The binder covers a mostly helical surface of an HD domain-containing protein from Apibacter muscae, where hydrophobic side chains lie among charged and polar ones. It is a nanobody, and it reaches this surface with all three of its CDR loops.

Target sequence: MNYYQLVQDARQFSILAHKEQKYGAYPYDIHLGHVVEVLIRNAVGFYSEEDYTLLAVAWLHDILEDTNTSKEQLNIRFNINIAEIVYALTDGKGNTRKEKKEEVYKKIIYNQEAIIVKLADRIANVEFSLIHGNIEKIKKYYTEQKDLENYIKPNISTNLGKILFEYLEKIFTNNIYLIK

Starting nanobody: QVQLQESGGGLVQAGGSLRLSCAASGNIFGIISMGWYRQAPGKERELVASIMLLGLTIYADSVKGRFTISRDNAKNTVYLQMNSLKPEDTAVYYCAAFSPLFGSSSPPSPSSGFYWGQGTQVTVSS

Residues are numbered sequentially along each chain, without an antibody numbering scheme. All structures and binding effects here are model predictions, and experiments might show something different.

At the start, CDR2 lies along the target helix that carries Ile30, His34, Glu37 and Arg41. CDR3 covers the target's Leu130 and Ile131 and the stretch from Tyr167 to Tyr177, while CDR1 reaches Arg41 and Glu127.

The first mutant is Leu53Asn, in CDR2, where the leucine rests against the target's Arg41. It is classed as strongly affinity-reducing in the prediction. The model cannot place it with confidence, so its new contacts are unknown. Leucine can cover the hydrocarbon stem of an arginine, and the shorter, polar asparagine probably does that poorly.

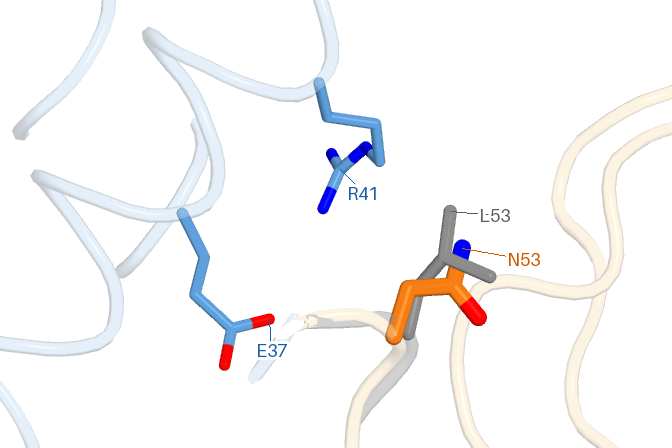
Leu53Asn laid onto the earlier design's pose near Glu37 and Arg41, with the old side chain in gray, the new one in orange and target residues in blue. Throughout, dashed lines are the polar contacts of just the one model drawn; the text goes by what most predictions agree on, which may be fewer bonds.

Gly55Asp and Leu56Phe come together in CDR2. Both original residues hydrogen-bond through their backbones to the target's Glu37, and Leu56 also lies against Ile30, Gly33 and His34. With these swaps, predicted affinity falls sharply, and no reliable pose emerges. Aspartate could repel Glu37, or phenylalanine could be too bulky against the helix; the pair does not separate these causes.

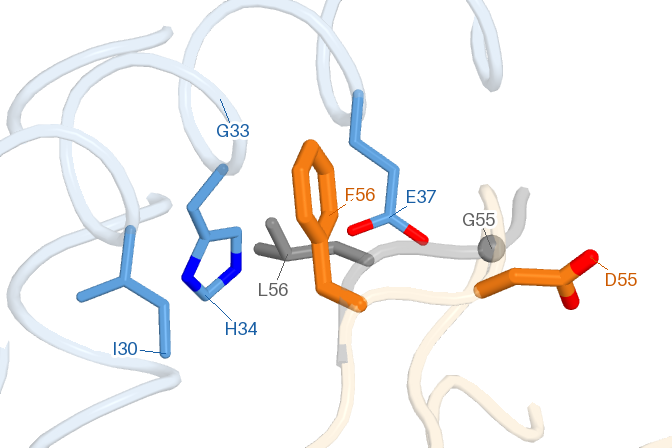
Gly55Asp and Leu56Phe with the target's Ile30, Gly33, His34 and Glu37.

Ser112Tyr changes a CDR3 serine that touches the target's Tyr177 and hydrogen-bonds to it. The swap is predicted to strongly disfavor complex formation, and the binder's placement becomes uncertain. Tyrosine keeps a hydroxyl but holds it much farther from the backbone, which probably puts the same bond out of reach.

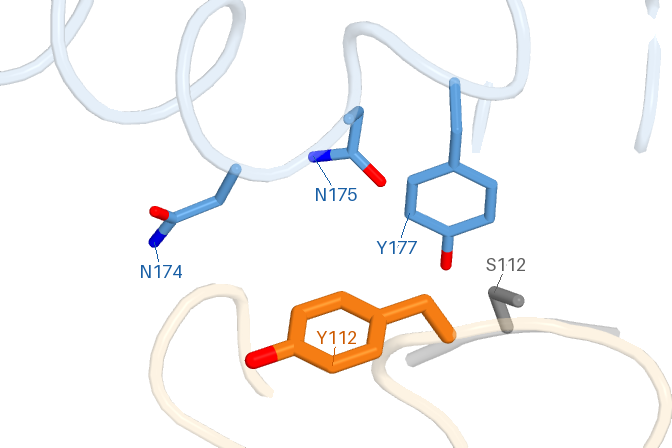
Ser112Tyr laid onto the earlier pose beside the target's Asn174, Asn175 and Tyr177.

Tyr59Phe is paired with Phe98Tyr. In CDR2, Tyr59 only grazes the target's Tyr26, whereas Phe98 in CDR3 sits on Leu130 and Ile131. The result is a large predicted affinity loss, without a dependable model of the complex. A hydroxyl pressed into that hydrophobic patch is a plausible cause, although neither swap is tested alone.

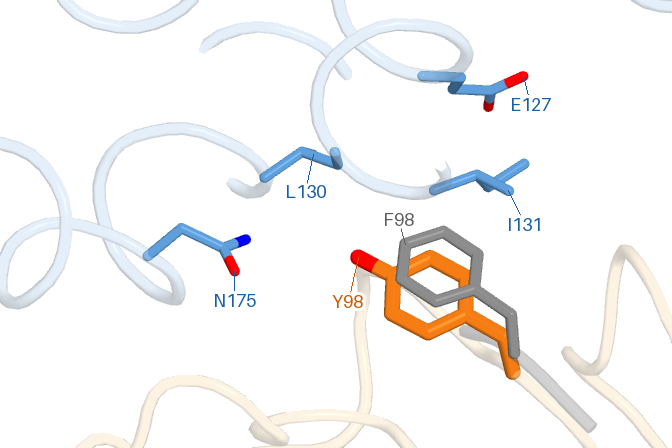
Phe98Tyr near the target's Glu127, Leu130, Ile131 and Asn175.

Met52Phe replaces a CDR2 methionine that lies against the target's His34 and Glu37. This mutant is predicted to bind more strongly, and it becomes the best design so far. Phenylalanine keeps both contacts and adds Ile131. The broad, rigid ring probably fills the space between the two target helices better than the flexible methionine does.

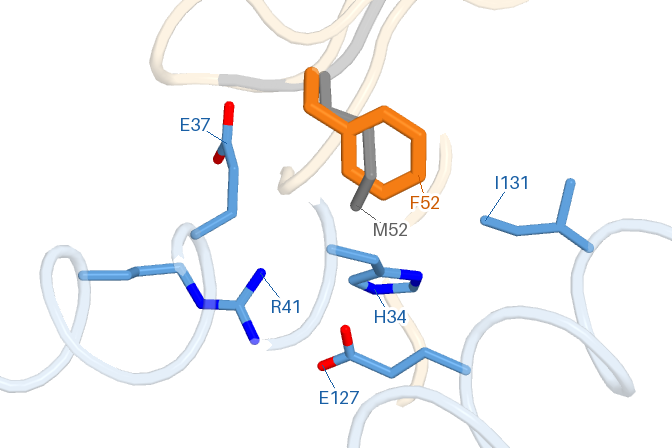
Met52Phe among the target's His34, Glu37, Arg41, Glu127 and Ile131.

On the Phe52 design, Gly113Leu adds a side chain at a CDR3 position with no lasting target contact. The prediction classes it as strongly affinity-reducing. Leu113 does reach the target's Leu130, and the binder's Pro110 meets Leu178. In CDR2, however, Gly55 and Leu56 lose their backbone bonds to Glu37, and Leu56 stops packing against it. The added bulk seems to shift the binder, gaining hydrophobic contact on one side at greater cost on the other.

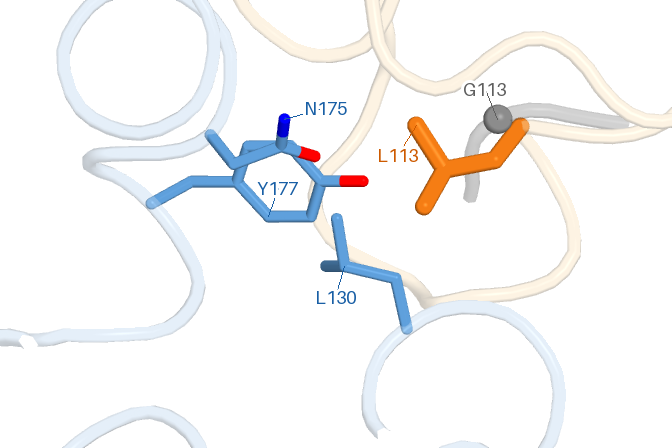
Gly113Leu beside the target's Leu130, Asn175 and Tyr177.

Pro100Ile alters a CDR3 proline that, in the best design so far, contacts the target's Glu127 and Ile171 and makes a backbone hydrogen bond to Asn175. With isoleucine, computed affinity drops steeply, and the model settles on no clear pose. Both residues are nonpolar, so what goes missing may be the proline ring's compact shape and its restraint on the loop.

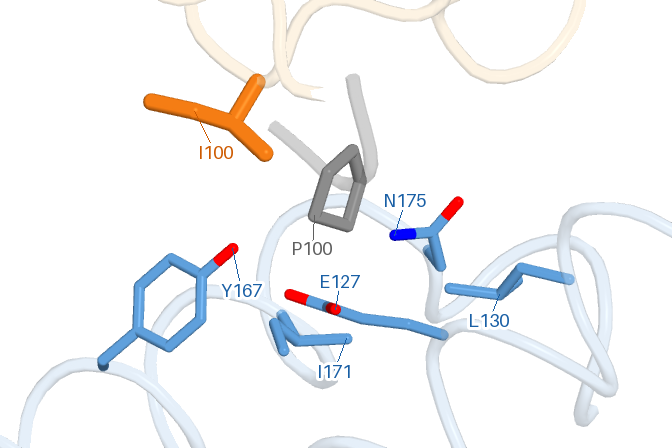
Pro100Ile laid onto the earlier pose near the target's Glu127, Tyr167, Ile171 and Asn175.

Leu54Ser arrives with Gly103Asn. Leu54 in CDR2 covers the target's Glu37, Ile40 and Arg41 and bonds to Glu37 through its backbone, while Gly103 in CDR3 just brushes Asn174, Asn175 and Tyr177. The pair is expected to weigh heavily against complex formation, and no trustworthy pose is found. Serine may be too polar beside Ile40, or the CDR3 turn may need a glycine.

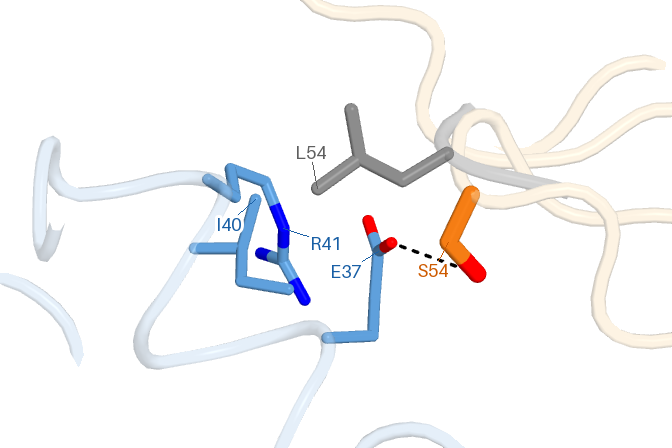
Leu54Ser against the target's Glu37, Ile40 and Arg41.

Tyr59His changes the CDR2 residue that skims the target's Tyr26. The prediction is approximate affinity parity, and the Phe52 design stays in place. Histidine touches Tyr26 just as lightly, and a backbone bond between the binder's Ser104 and the target's Asn174 disappears at no evident cost. Position 59 appears peripheral, which points toward Phe98Tyr as the trouble in the earlier pair without proving it.

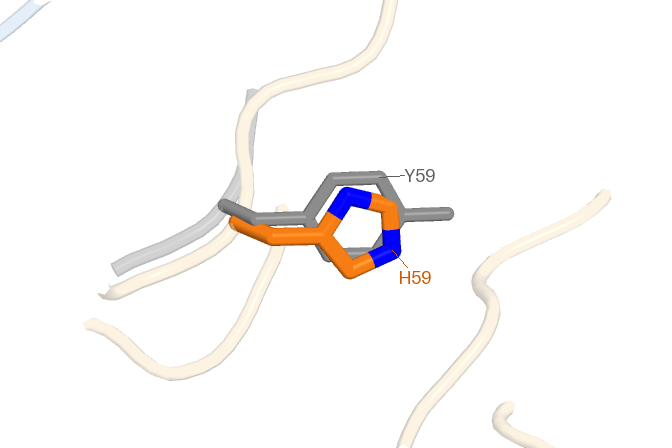
Tyr59His, with no target residue close enough to be drawn.

Phe52Arg and Phe114Leu replace two rings. Phe52 contacts the target's His34, Glu37 and Ile131, and Phe114 in CDR3 also leans on Ile131. This mutant is predicted to bind far less strongly, with its position on the target unresolved. Despite the acidic residues nearby, arginine may be hard to bury here, and leucine may cover Ile131 less well. Either could account for the loss.

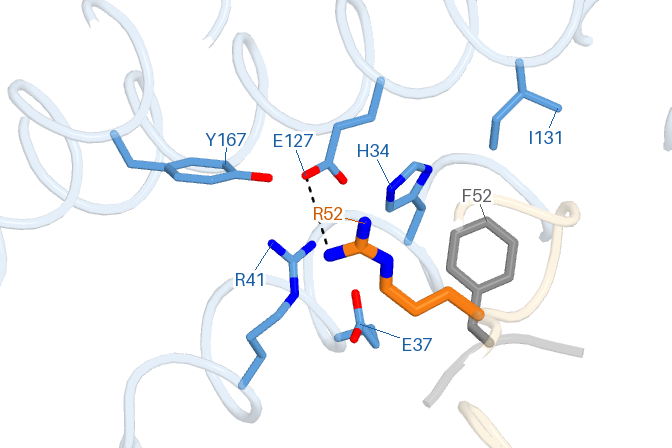
Phe52Arg among the target's His34, Glu37, Arg41, Glu127, Ile131 and Tyr167.

Thr57Ile accompanies Leu101Lys. Thr57 in CDR2 has only a glancing contact with the target's Ile30. Leu101 in CDR3 nestles against Tyr167, Lys170 and Ile171, with a backbone bond to Asn174. The mutant is classed as severely affinity-reducing by the model, which cannot dock it convincingly. Lysine is the likelier cause, since it brings a positive charge to a largely nonpolar site beside Lys170, but the swaps are not separated.

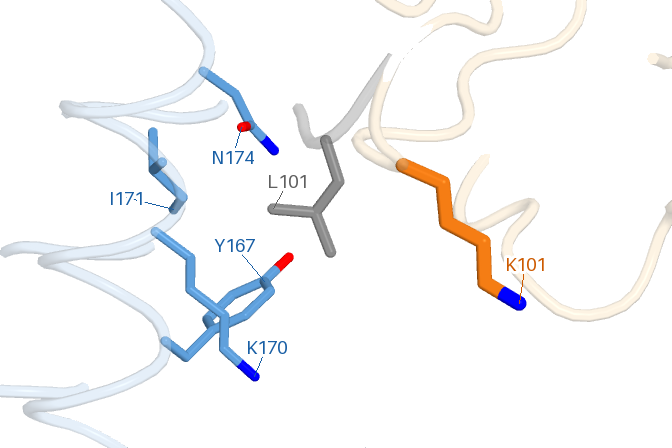
Leu101Lys laid onto the earlier pose at the target's Tyr167, Lys170, Ile171 and Asn174.

Gly55Leu, made alone, replaces the CDR2 glycine whose backbone bonds to the target's Glu37. With this swap, predicted affinity falls. Leu55 hardly reaches Glu37, and Leu56 loses both its bond and its packing there, although Leu53 gains a backbone bond to the same glutamate. Glycine probably permits a turn that a side chain distorts, which would also fit the earlier mutant carrying Asp55.

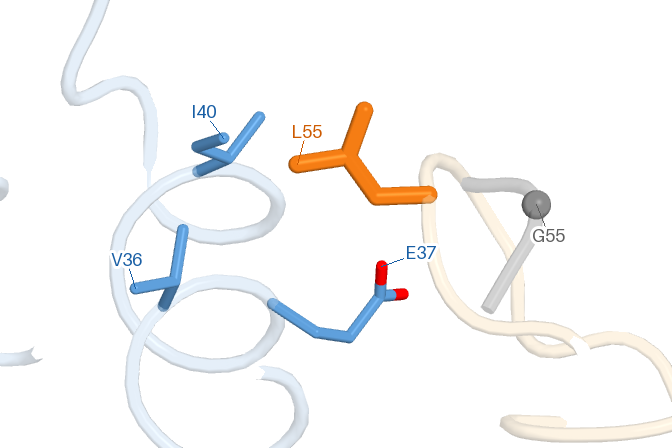
Gly55Leu near the target's Val36, Glu37 and Ile40.

Ile32Tyr enlarges the CDR1 residue that sits against the target's Arg41 and Glu127. The model suggests that it greatly disfavors complex formation, and offers no firm pose. Tyrosine can pair well with charged side chains, but its long ring may not fit the space that isoleucine occupies between them.

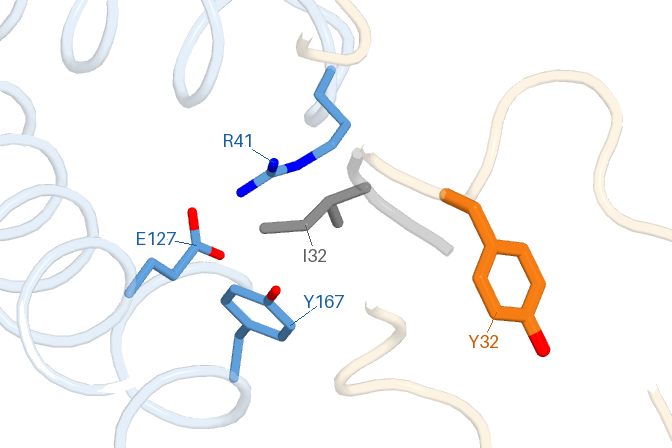
Ile32Tyr laid onto the earlier pose near the target's Arg41, Glu127 and Tyr167.

Phe52Leu and Phe98Leu make two aromatic positions aliphatic. Phe52 touches the target's His34, Glu37 and Ile131, and Phe98 touches Leu130 and Ile131. Predicted affinity is roughly at parity, so neither swap is carried forward. Leu98 keeps both contacts, while Leu52 loses Ile131. The binder's Leu47 now packs against Ile131, its Tyr37 bonds to that residue's backbone, and its Ile58 reaches Phe128. Meanwhile Gly55 loses its bond to Glu37, and Leu56 lifts off Gly33 and the side of Glu37. These gains and losses may cancel, and both positions seem able to accept a nonpolar side chain without a ring.

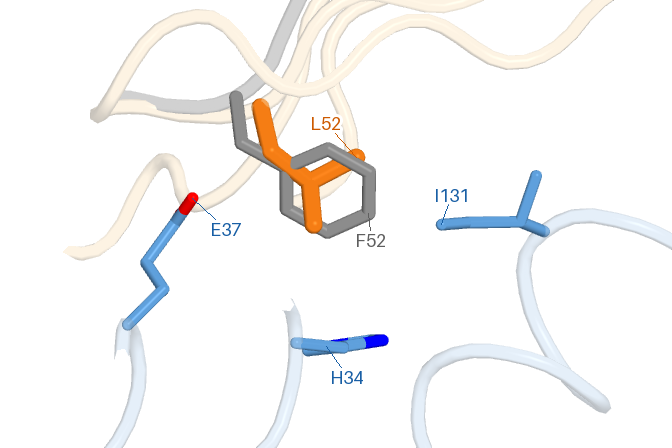
Phe52Leu with the target's His34, Glu37 and Ile131.

Leu54Ala is combined with Pro107Leu. Leu54 contacts the target's Glu37, Ile40 and Arg41, while Pro107 in CDR3 has no persistent partner on the target. This mutant is expected to bind more strongly and becomes the best design so far. Ala54 keeps all three contacts and the backbone bond to Glu37, and Leu53 adds another such bond. Leu107 stays clear of the target, Pro100 loses Glu127, and Ser104 loses its bond to Asn174.

A smaller nonpolar residue at 54 may let CDR2 settle closer to the helix, but Leu107 could also act through the shape of CDR3, so neither gets sole credit. The result does suggest that small size alone does not explain the earlier loss with Ser54.

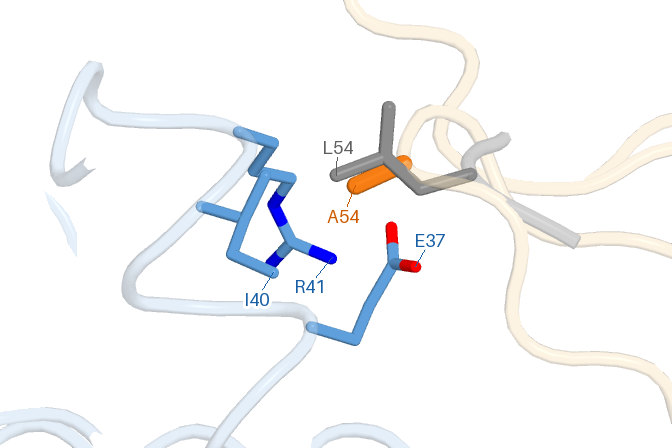
Leu54Ala against the target's Glu37, Ile40 and Arg41.

On this new background come Ile32Val and Ser105Leu. Ile32 still contacts the target's Arg41 and Glu127, and Ser105 in CDR3 makes no regular contact. The predicted class is strongly affinity-reducing, and the pose is too uncertain to read. Valine may leave a gap where tyrosine seemed too large, or Leu105 may disturb its loop.

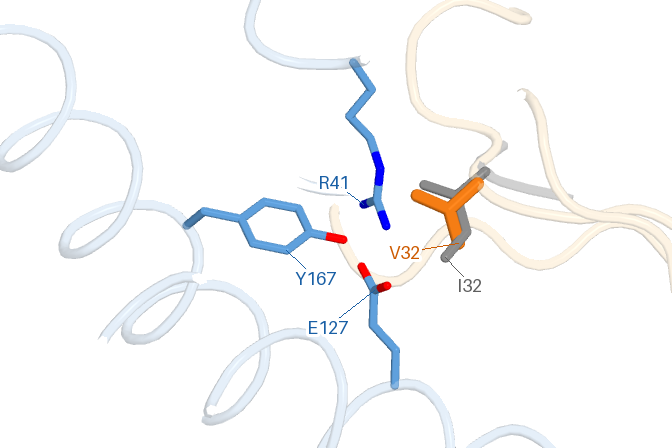
Ile32Val near the target's Arg41, Glu127 and Tyr167.

Ser109Leu and Ser112Ala remove two CDR3 hydroxyls. Ser109 lightly touches the target's Leu178, and Ser112 hydrogen-bonds to Tyr177. With both swaps, computed affinity falls a long way, and no well-defined complex is modelled. Alanine cannot make the serine's side-chain bond, an explanation consistent with Ser112Tyr, though Leu109 may contribute.

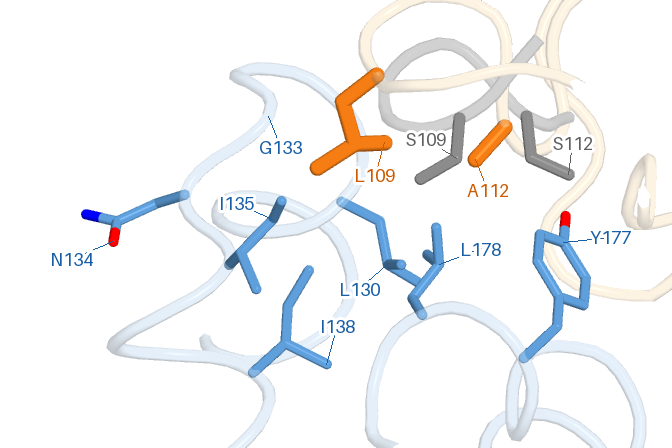
Ser109Leu and Ser112Ala near the target's Leu130, Ile135, Tyr177 and Leu178.

The best design overall carries Met52Phe, Leu54Ala and Pro107Leu. It has a confidently modelled interface and is predicted to bind far better than the starting nanobody.

Final nanobody: QVQLQESGGGLVQAGGSLRLSCAASGNIFGIISMGWYRQAPGKERELVASIFLAGLTIYADSVKGRFTISRDNAKNTVYLQMNSLKPEDTAVYYCAAFSPLFGSSSLPSPSSGFYWGQGTQVTVSS

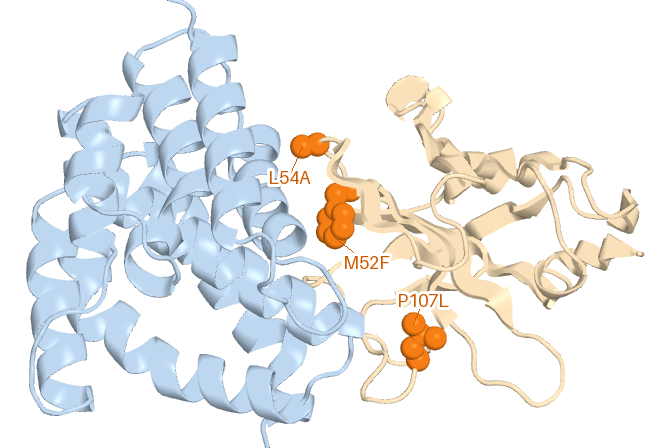
The whole final complex, with the target in pale blue, the binder in pale orange and the side chains that differ from the start as orange spheres.

On this target, the predictions favor a CDR2 turn that offers the backbone of residues 53 to 56 to Glu37. That goes with leucine at 53 against Arg41, glycine at 55, and nonpolar residues at 54 and 56; alanine serves at 54, at least alongside Leu107. Position 52 favors a hydrophobic side chain, with phenylalanine reaching the target's Ile131 and outperforming methionine. In CDR1, isoleucine remains the best-supported fit between Arg41 and Glu127.

In CDR3, the predictions favor nonpolar cover for the target's Leu130 and Ile131 from positions 98 and 114, Pro100 and Leu101 against Tyr167 and Ile171, and Ser112 bonded to Tyr177. The binder's position 59 looks more forgiving. Single swaps argue against added bulk at 32, 55, 112 and 113, a polar residue at 53, and replacing Pro100. Paired swaps argue, less firmly, against charge at 52 or 101 and a hydroxyl at 54 or 98. An extra hydrophobic contact is not expected to help if it costs CDR2 too much of its hold on Glu37.